Design review of a minibinder against an HPr-rel-A system PqqD family peptide chaperone

The surface covered by the binder centered on an exposed β-strand edge of the target, the HPr-rel-A system PqqD family peptide chaperone from a Bacteroidales bacterium. On one side lay a largely hydrophobic patch formed mostly by helices, and on the other a sheet face bearing aromatic side chains. The 74-residue minibinder paired its own strand with that edge, ran its N-terminal loop over the helices and rested its helices on the sheet.

Target sequence: MKVNQSIAISENGFIFNPITGDTFTLNDSGFQILTMLKSGKSQDEIKDKLLSEYEVDELVLERYLQDFISDLKRNNLLLEE

Starting binder sequence: HPNLFSEGFSRYGNAKDKETLKFLFRRNFGKGLTPEQQAELDRVADILADEFEKGNLTAEMVEKHISDFLKKLQ

Modelled complex:
Amino acid sequence: MKVNQSIAISENGFIFNPITGDTFTLNDSGFQILTMLKSGKSQDEIKDKLLSEYEVDELVLERYLQDFISDLKRNNLLLEE
Amino acid sequence: HPNLFSEGFSRYGNAKDKETLKFLFRRNFGKGLTPEQQAELDRVADILADEFEKGNLTAEMVEKHISDFLKKLQ
């Protein structure tokens, strides 16, 4: 899977698709996750990084990460390869 | 559990025309600006919206203009 190369991603978390006109906002953790996905990190690598930075249960984090990635795919921000 | 990941992103809107794009852009970037910063935001929004209406707008153009704008805020 890879980040859709047609979307504009700003440093403040604003996302815009100039083809569809769709706009989204990311919170700080969402931007961090999307940036790591764009850099080629695996879901497991992202999970490990976030566990090192946040006091959160691993299973809770894993579920939220799966849900976030699913939402990215549903909104065409993340593509299947 | 905290909202750390439950709202990682949300759909903000859909720009059907240049006026809608300008509105979404101002709403997203317009908090806490000085009058000079607001004028610059309006200028950038007009440029991006005009290119969007012409069908010329690309992700790279948007990222460049936004990055340049954000640097001026620092």

All structures and effects on binding described here were predicted by computation, not measured. Each mutant was built on the template, meaning the best design up to that point. Mutated residues are always the binder's, and the partners they touch are the target's.

Mutant 1. Glutamine was put in place of Asn14, a strand residue that hydrogen-bonded to the target's Asp22 and the backbone of Thr20. The mutant ranked better and became the template. Glutamine kept those bonds and also packed against Gly21 and Asp22, so its extra methylene probably improved the fit to this turn.

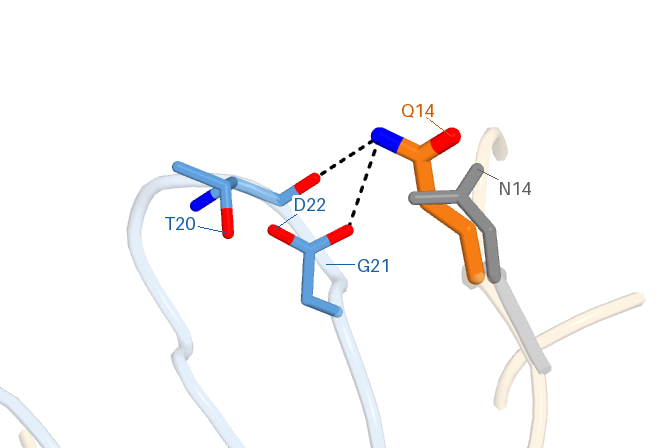
Glutamine (orange) in place of Asn14 (gray), with target Thr20, Gly21 and Asp22 in blue. In every panel, a dashed line is a polar contact in that particular model; some don't hold up in repeat predictions, and the text doesn't count them.

Mutant 2. The strand received alanine in place of Arg11 and tryptophan in place of Tyr12. Arginine had formed a salt bridge with target Asp22, touched Phe24 and bonded to Asn75, while tyrosine lay against Phe14 and Thr23 through Thr25. The calculation strongly disfavored the pair. Alanine retained only the Phe24 contact and tryptophan only a backbone bond to Thr23, suggesting that strand pairing needed support from well-fitted side chains.

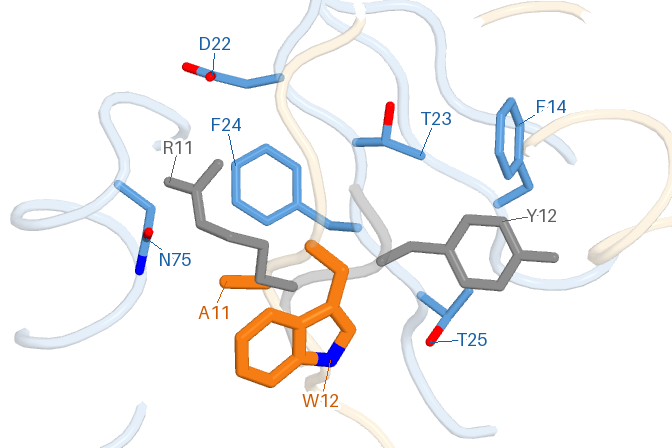
Tryptophan in place of Tyr12 and alanine in place of Arg11, near target Phe14, Asp22, Phe24 and Asn75.

Mutant 3. Asparagine in place of Ser6, which had no stable partner, was combined with leucine in place of Ala59, which sat in the third helix against target Ser6, Ile7 and Ala8. This design was predicted to bind far worse. Leucine touched the same residues, but the binder's Tyr12 lost its packing against Phe14 and Thr23. Added bulk at position 59 may have shifted the binder.

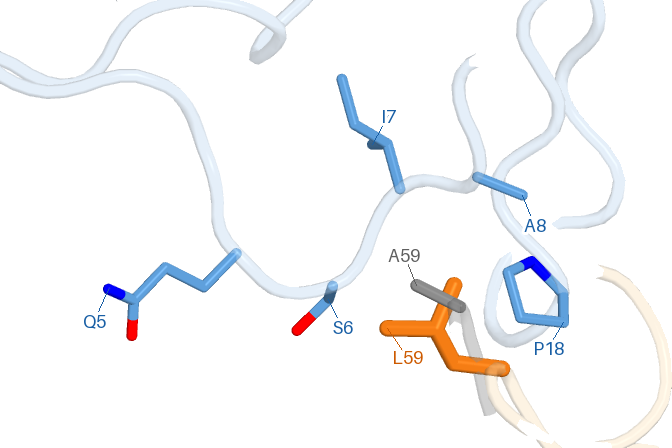
Leucine in place of Ala59, beside target Ser6, Ile7 and Ala8.

Mutant 4. Isoleucine went in place of Leu4, which grazed target Asn27 and Ser29, and glutamate in place of Leu70, which had no lasting contact. The combination was computed to be favorable and was carried forward. Isoleucine brushed Tyr54 and Tyr64, glutamate approached Ser10 through Asn12, and the binder's Phe29 gained packing against target Ser10. The light contacts of the new side chains did not clearly explain the gain.

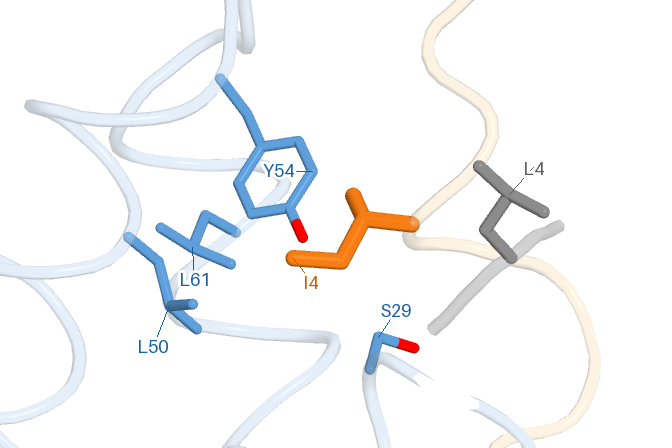
Isoleucine in place of Leu4 near target Ser29, Tyr54 and Leu61, with the old binder overlaid on the new pose.

Mutant 5. This design had methionine in place of both Phe5 and Leu21, and proline in place of Phe29. On the target, Phe5 had contacted Leu61 and Tyr64, Leu21 had met Phe16, and Phe29 had covered Ser10, Asn12 and Phe14. It ranked far worse. Met5 moved to Val60 and Met21 still reached Phe16, but proline made no stable contact. Lost aromatic packing and a proline-disturbed first helix were both plausible causes.

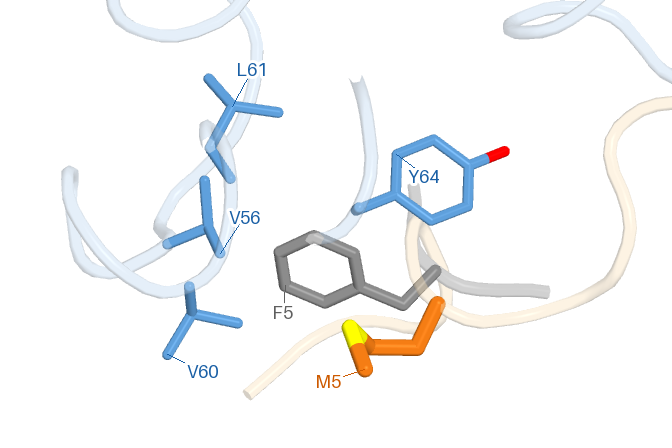
Methionine in place of Phe5, with target Val56, Val60, Leu61 and Tyr64.

Mutant 6. The mutations were threonine in place of Gly8, asparagine in place of Gln14 and tyrosine in place of Asn28. Glycine had paired with the backbone of target Asn27, glutamine had engaged Thr20 through Asp22, and Asn28 had contacted Asn12 and Phe14. The ranking was essentially unchanged, and the template stayed. Threonine added contacts with Tyr64 and Phe68, and tyrosine reached Thr25. These may have offset the return to asparagine, which gave up packing against Gly21.

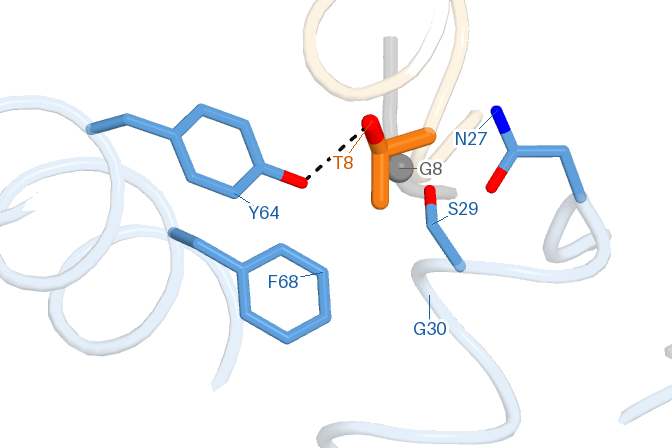
Threonine in place of Gly8, near target Asn27, Tyr64 and Phe68.

Mutant 7. Methionine in place of Arg11 came with isoleucine in place of Leu24 and phenylalanine in place of Ala59. Arginine had engaged target Asp22 and Phe24, leucine had skimmed Thr23, and alanine had faced Ser6 through Ala8. The set was computed to be highly unfavorable. No reliable complex was modelled, so contacts could not explain the result, although crowding at position 59 was a possibility.

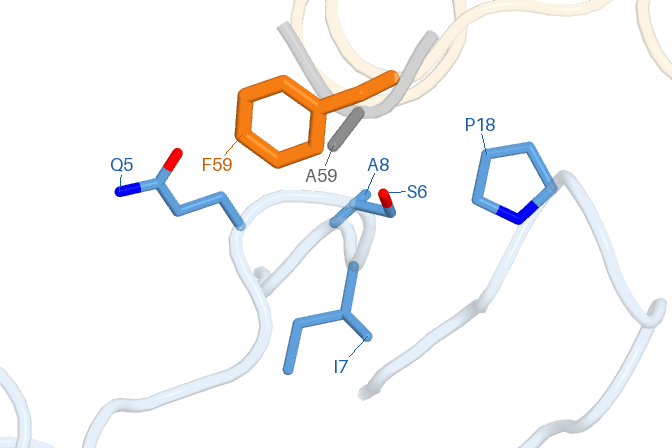
Phenylalanine in place of Ala59, with target Gln5 through Ala8 and Pro18.

Mutant 8. The only mutation was glutamate in place of Ala59, whose methyl group lay against target Ser6, Ile7 and Ala8. Binding was predicted to be worse. Glutamate kept the same neighbors, so no lost contact accounted for this. A long, charged side chain probably suited the close approach of helix and target less well than alanine.

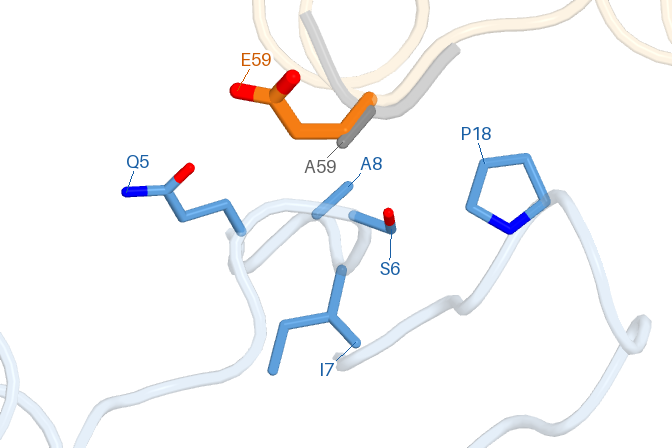
Glutamate in place of Ala59, beside target Ser6, Ile7 and Ala8.

Mutant 9. Arginine was put in place of Gly8, alanine in place of Phe9 and histidine in place of Asn28. Glycine had bonded to target Asn27, asparagine had met Asn12 and Phe14, and phenylalanine had occupied a pocket lined by Phe24, Leu26, Phe68, Asp71, Leu72, Asn75 and Leu77. The mutant ranked far below the template. Arginine gained a salt bridge to Asp71 but lost the Asn27 backbone bond, while histidine preserved the old contacts. Alanine left the pocket nearly empty, a likely contributor.

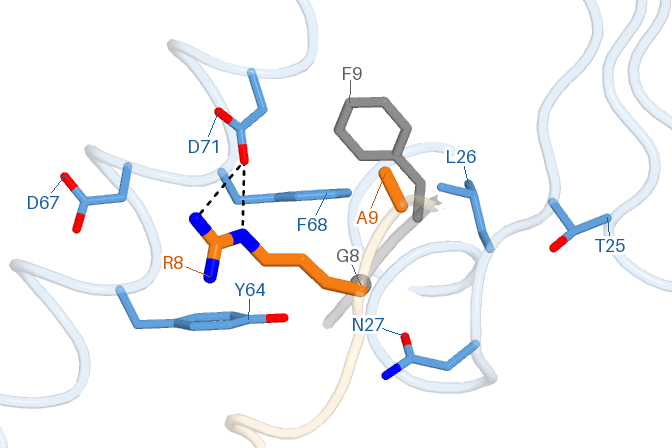
Alanine in place of Phe9 and arginine in place of Gly8, near target Leu26, Asn27, Phe68 and Asp71.

Mutant 10. Tyrosine in place of Ser6 accompanied serine in place of Leu24 and tryptophan in place of Ala59. The old serine had lightly touched target Asn27 and Tyr64, leucine had grazed Thr23, and alanine had rested on Ser6 through Ala8. The calculation heavily disfavored this design and gave no dependable bound structure. The result fitted a size limit at position 59 without isolating it.

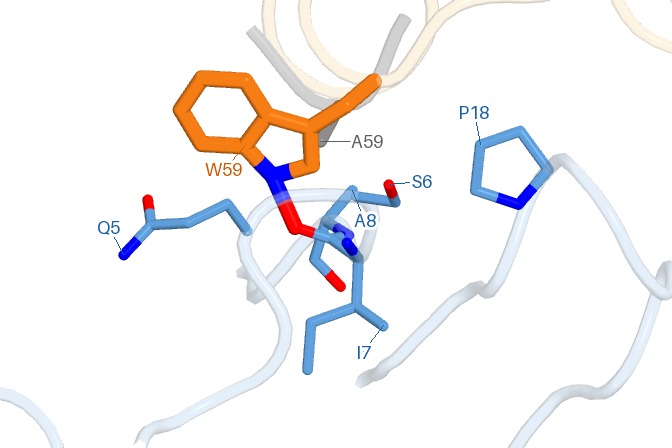
Tryptophan in place of Ala59, with target Gln5 through Ala8 and Pro18.

Mutant 11. Threonine stood in place of Leu21, a first-helix residue in contact with target Phe16. Predicted binding was about the same, and the mutation was not kept. Threonine lost the contact, but the binder's Ala15 and Phe25 now reached Phe16 and apparently compensated.

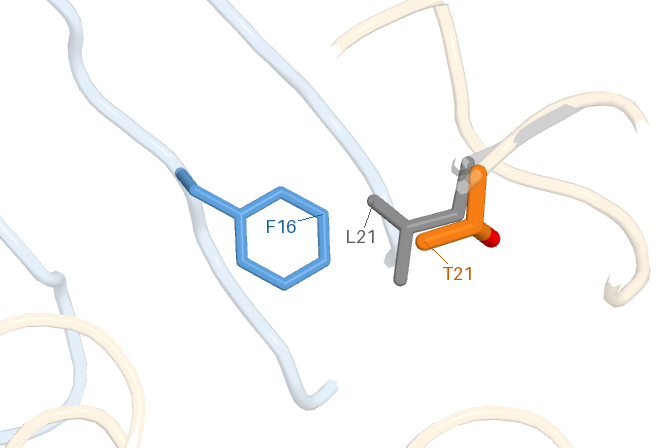
Threonine in place of Leu21, with target Phe16.

Mutant 12. Leucine went in place of both Pro2 and Phe29, and phenylalanine in place of Ser10. Proline had lacked a steady partner, serine had paired with the backbone of target Thr25, and Phe29 had covered target Ser10, Asn12 and Phe14. The design ranked far worse. Leu2 found Val56, Leu61 and Tyr64, and Phe10 maintained the pairing, but Leu29 only skimmed Asn12. Reduced cover of Phe14 and loss of the bond from binder Gly8 to Asn27 may have outweighed the new packing.

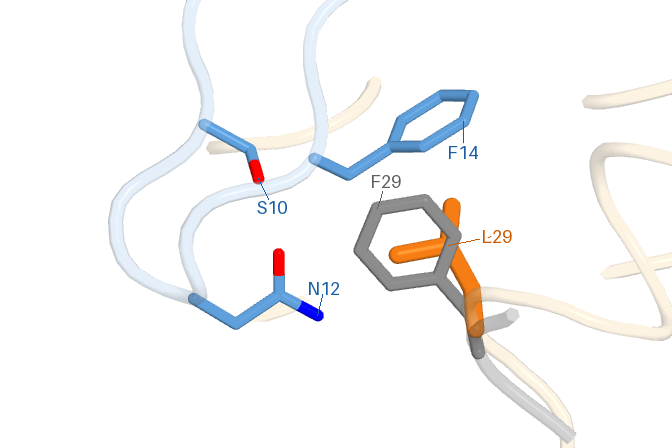
Leucine in place of Phe29, near target Ser10, Asn12 and Phe14.

Mutant 13. Leucine was introduced in place of Tyr12, Gln14 and Phe29. Tyrosine had touched target Phe14 and Thr23 through Thr25, glutamine Thr20 through Asp22, and phenylalanine Ser10, Asn12 and Phe14. These mutations were computed to be very unfavorable. Leu12 kept the tyrosine's partners, but Leu14 lost the glutamine's hydrogen bonds and Leu29 reached only Phe14. Aliphatic packing was seemingly a poor substitute for those polar and aromatic contacts.

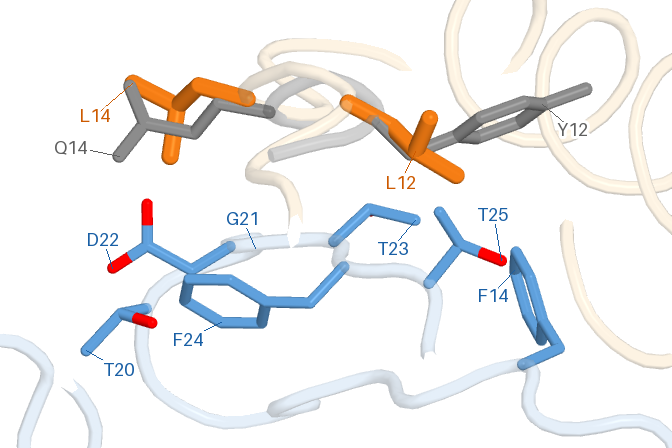
Leucine in place of Tyr12 and Gln14, with target Phe14 and Thr20 through Thr25.

Mutant 14. The mutations were asparagine in place of Pro2, aspartate in place of Phe5 and leucine in place of Phe9. Proline had made no stable contact, Phe5 had leaned on target Leu61 and Tyr64, and Phe9 had filled the pocket around Phe24 and Phe68. The mutant was predicted to bind better and became the template. Asn2 bonded to the backbones of Glu53 and Glu55 and packed against Tyr54, the Asp5 backbone bonded to Asn27, and Leu9 held the pocket without reaching Leu26 or Leu72. Better anchoring of the loop may have helped, although no mutation was tested alone.

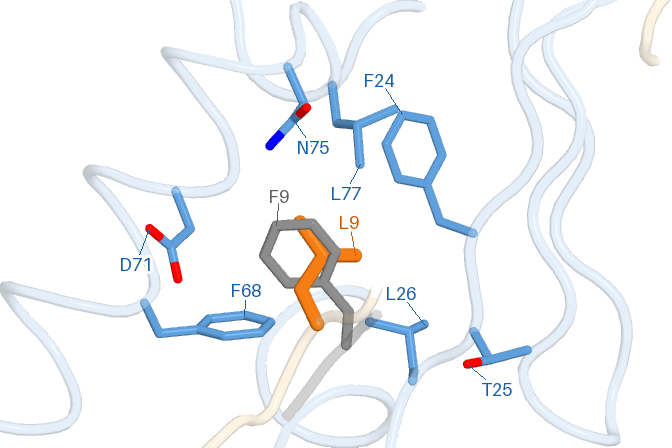
Leucine in place of Phe9, among target Phe24, Phe68, Asp71 and Leu77.

Mutant 15. Valine in place of Ser6 was joined by arginine in place of Glu7 and methionine in place of Phe25. Serine and glutamate had bonded to target Asn27 through their backbones, while phenylalanine had no consistent partner. The calculation favored the set, and all three were carried forward. Valine traded the Asn27 bond for packing against Tyr64, arginine kept its backbone bond, and methionine stayed off the interface. The valine contact may have contributed, as may new bonds from the binder's Glu70 to the backbones of Glu11 and Asn12.

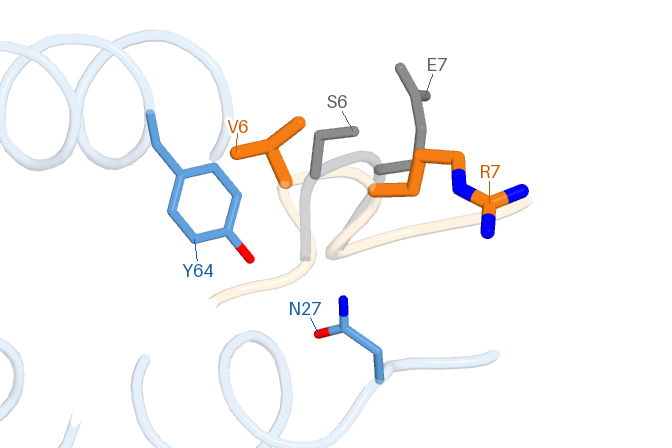
Valine in place of Ser6 and arginine in place of Glu7, with target Asn27 and Tyr64.

Mutant 16. This design carried methionine in place of Val6, lysine in place of Arg11 and arginine in place of Phe29. Valine had touched target Tyr64, Arg11 had engaged Phe24 and Asn75, and phenylalanine had covered Ser10, Asn12 and Phe14. It ranked much worse. Methionine reached Val60 as well as Tyr64, but lysine lost the Asn75 hydrogen bond and Arg29 only brushed Asn12. Those losses, with that of the bonds from binder Glu70 to the target backbone, were the likely cost.

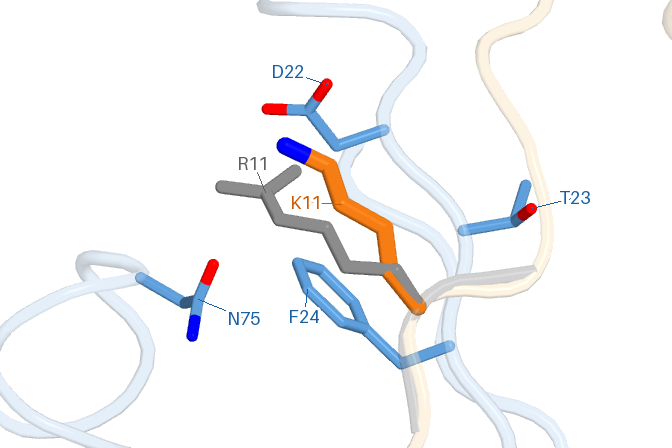
Lysine in place of Arg11, near target Asp22, Phe24 and Asn75.

Mutant 17. Aspartate went in place of Asn3, phenylalanine in place of Leu9 and valine in place of Leu21. Asparagine had grazed target Tyr54 and Glu55, Leu9 had occupied the pocket, and Leu21 had touched Phe16. Binding was predicted to be far worse. Phenylalanine regained Leu26 and Leu72, valine lost Phe16, and aspartate sat close to the likewise negative Glu55. Repulsion was a plausible cause, since earlier templates had accommodated Phe9 and mutant 11 had tolerated losing the Leu21 contact.

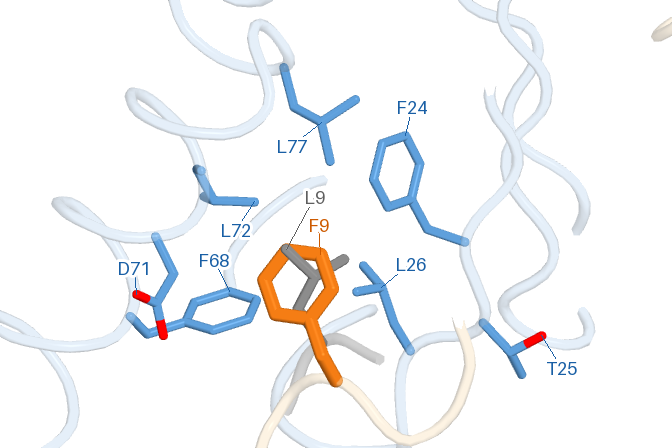
Phenylalanine in place of Leu9, among target Phe24, Leu26, Phe68 and Leu72.

Mutant 18. Leucine was put in place of Arg11 and Val62, and histidine in place of Phe52. Arginine had contacted target Phe24 and Asn75, valine Ala8 and Phe16, and phenylalanine Phe16, Pro18 and Gly21. The combination was strongly disfavored by the calculation. Leu11 could not bond to Asn75, histidine made only glancing contact with Phe16 and Pro18, and Leu62 kept the valine's partners. The binder's Leu57 also lost Pro18, suggesting looser packing over the sheet.

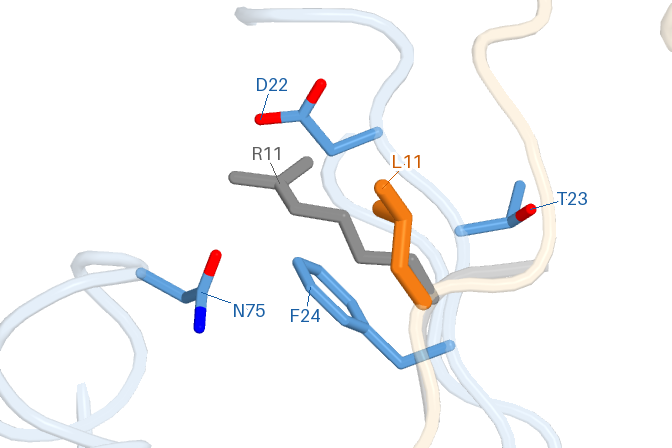
Leucine in place of Arg11, near target Asp22, Phe24 and Asn75.

Mutant 19. Asparagine stood in place of Glu70, which bonded to the backbones of target Glu11 and Asn12 while lying near the negative charge of Glu11. The mutant ranked worse and was set aside. Asparagine made a hydrogen bond to Glu11 but lost the backbone bonds. The longer glutamate's reach to the backbone was probably worth more than relief from charge repulsion.

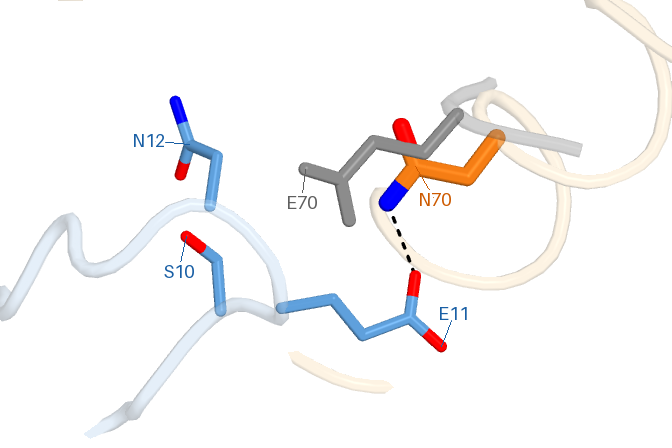
Asparagine in place of Glu70, with target Ser10, Glu11 and Asn12.

The best design overall was mutant 15, which ranked far better than the start and had a confidently predicted interface. Its accumulated mutations gave it Asn2, Ile4, Asp5, Val6, Arg7, Leu9, Gln14, Met25 and Glu70.

Final binder sequence: HNNIDVRGLSRYGQAKDKETLKFLMRRNFGKGLTPEQQAELDRVADILADEFEKGNLTAEMVEKHISDFEKKLQ

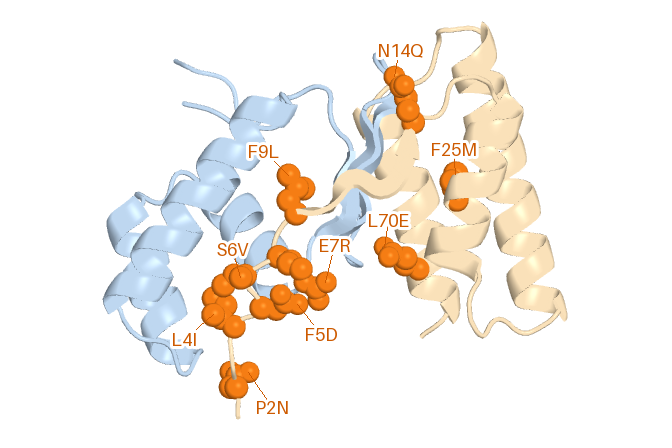
The final complex, with the target pale blue, the binder pale orange and side chains that differ from the start as orange spheres.

The predictions favored a binder whose residues 8 to 15 paired with the target backbone from Gly21 to Asn27. Along this stretch they preferred a substantial hydrophobic residue at 9 for the Phe24 and Phe68 pocket, arginine at 11 for Phe24 and Asn75, tyrosine at 12 over Phe14, and glutamine at 14 for Thr20 through Asp22. In the preceding loop, the favored design bonded Asn2 to the target backbone and set Ile4 and Val6 against target Tyr64. Over the sheet, it used phenylalanines at 29 and 52 to cover target Phe14 and Phe16, a small alanine at 59, and glutamate at 70 to reach the backbone of target Glu11 and Asn12.

The calculations disfavored designs with bulk or charge at binder position 59, an emptied pocket at 9, a replacement for Arg11 or Phe29, or an acid at 3 beside target Glu55. Only the preferences at 14, 59 and 70, and the tolerance for threonine at 21, rested on single mutations. The rest were inferred from combined mutations and modelled contacts.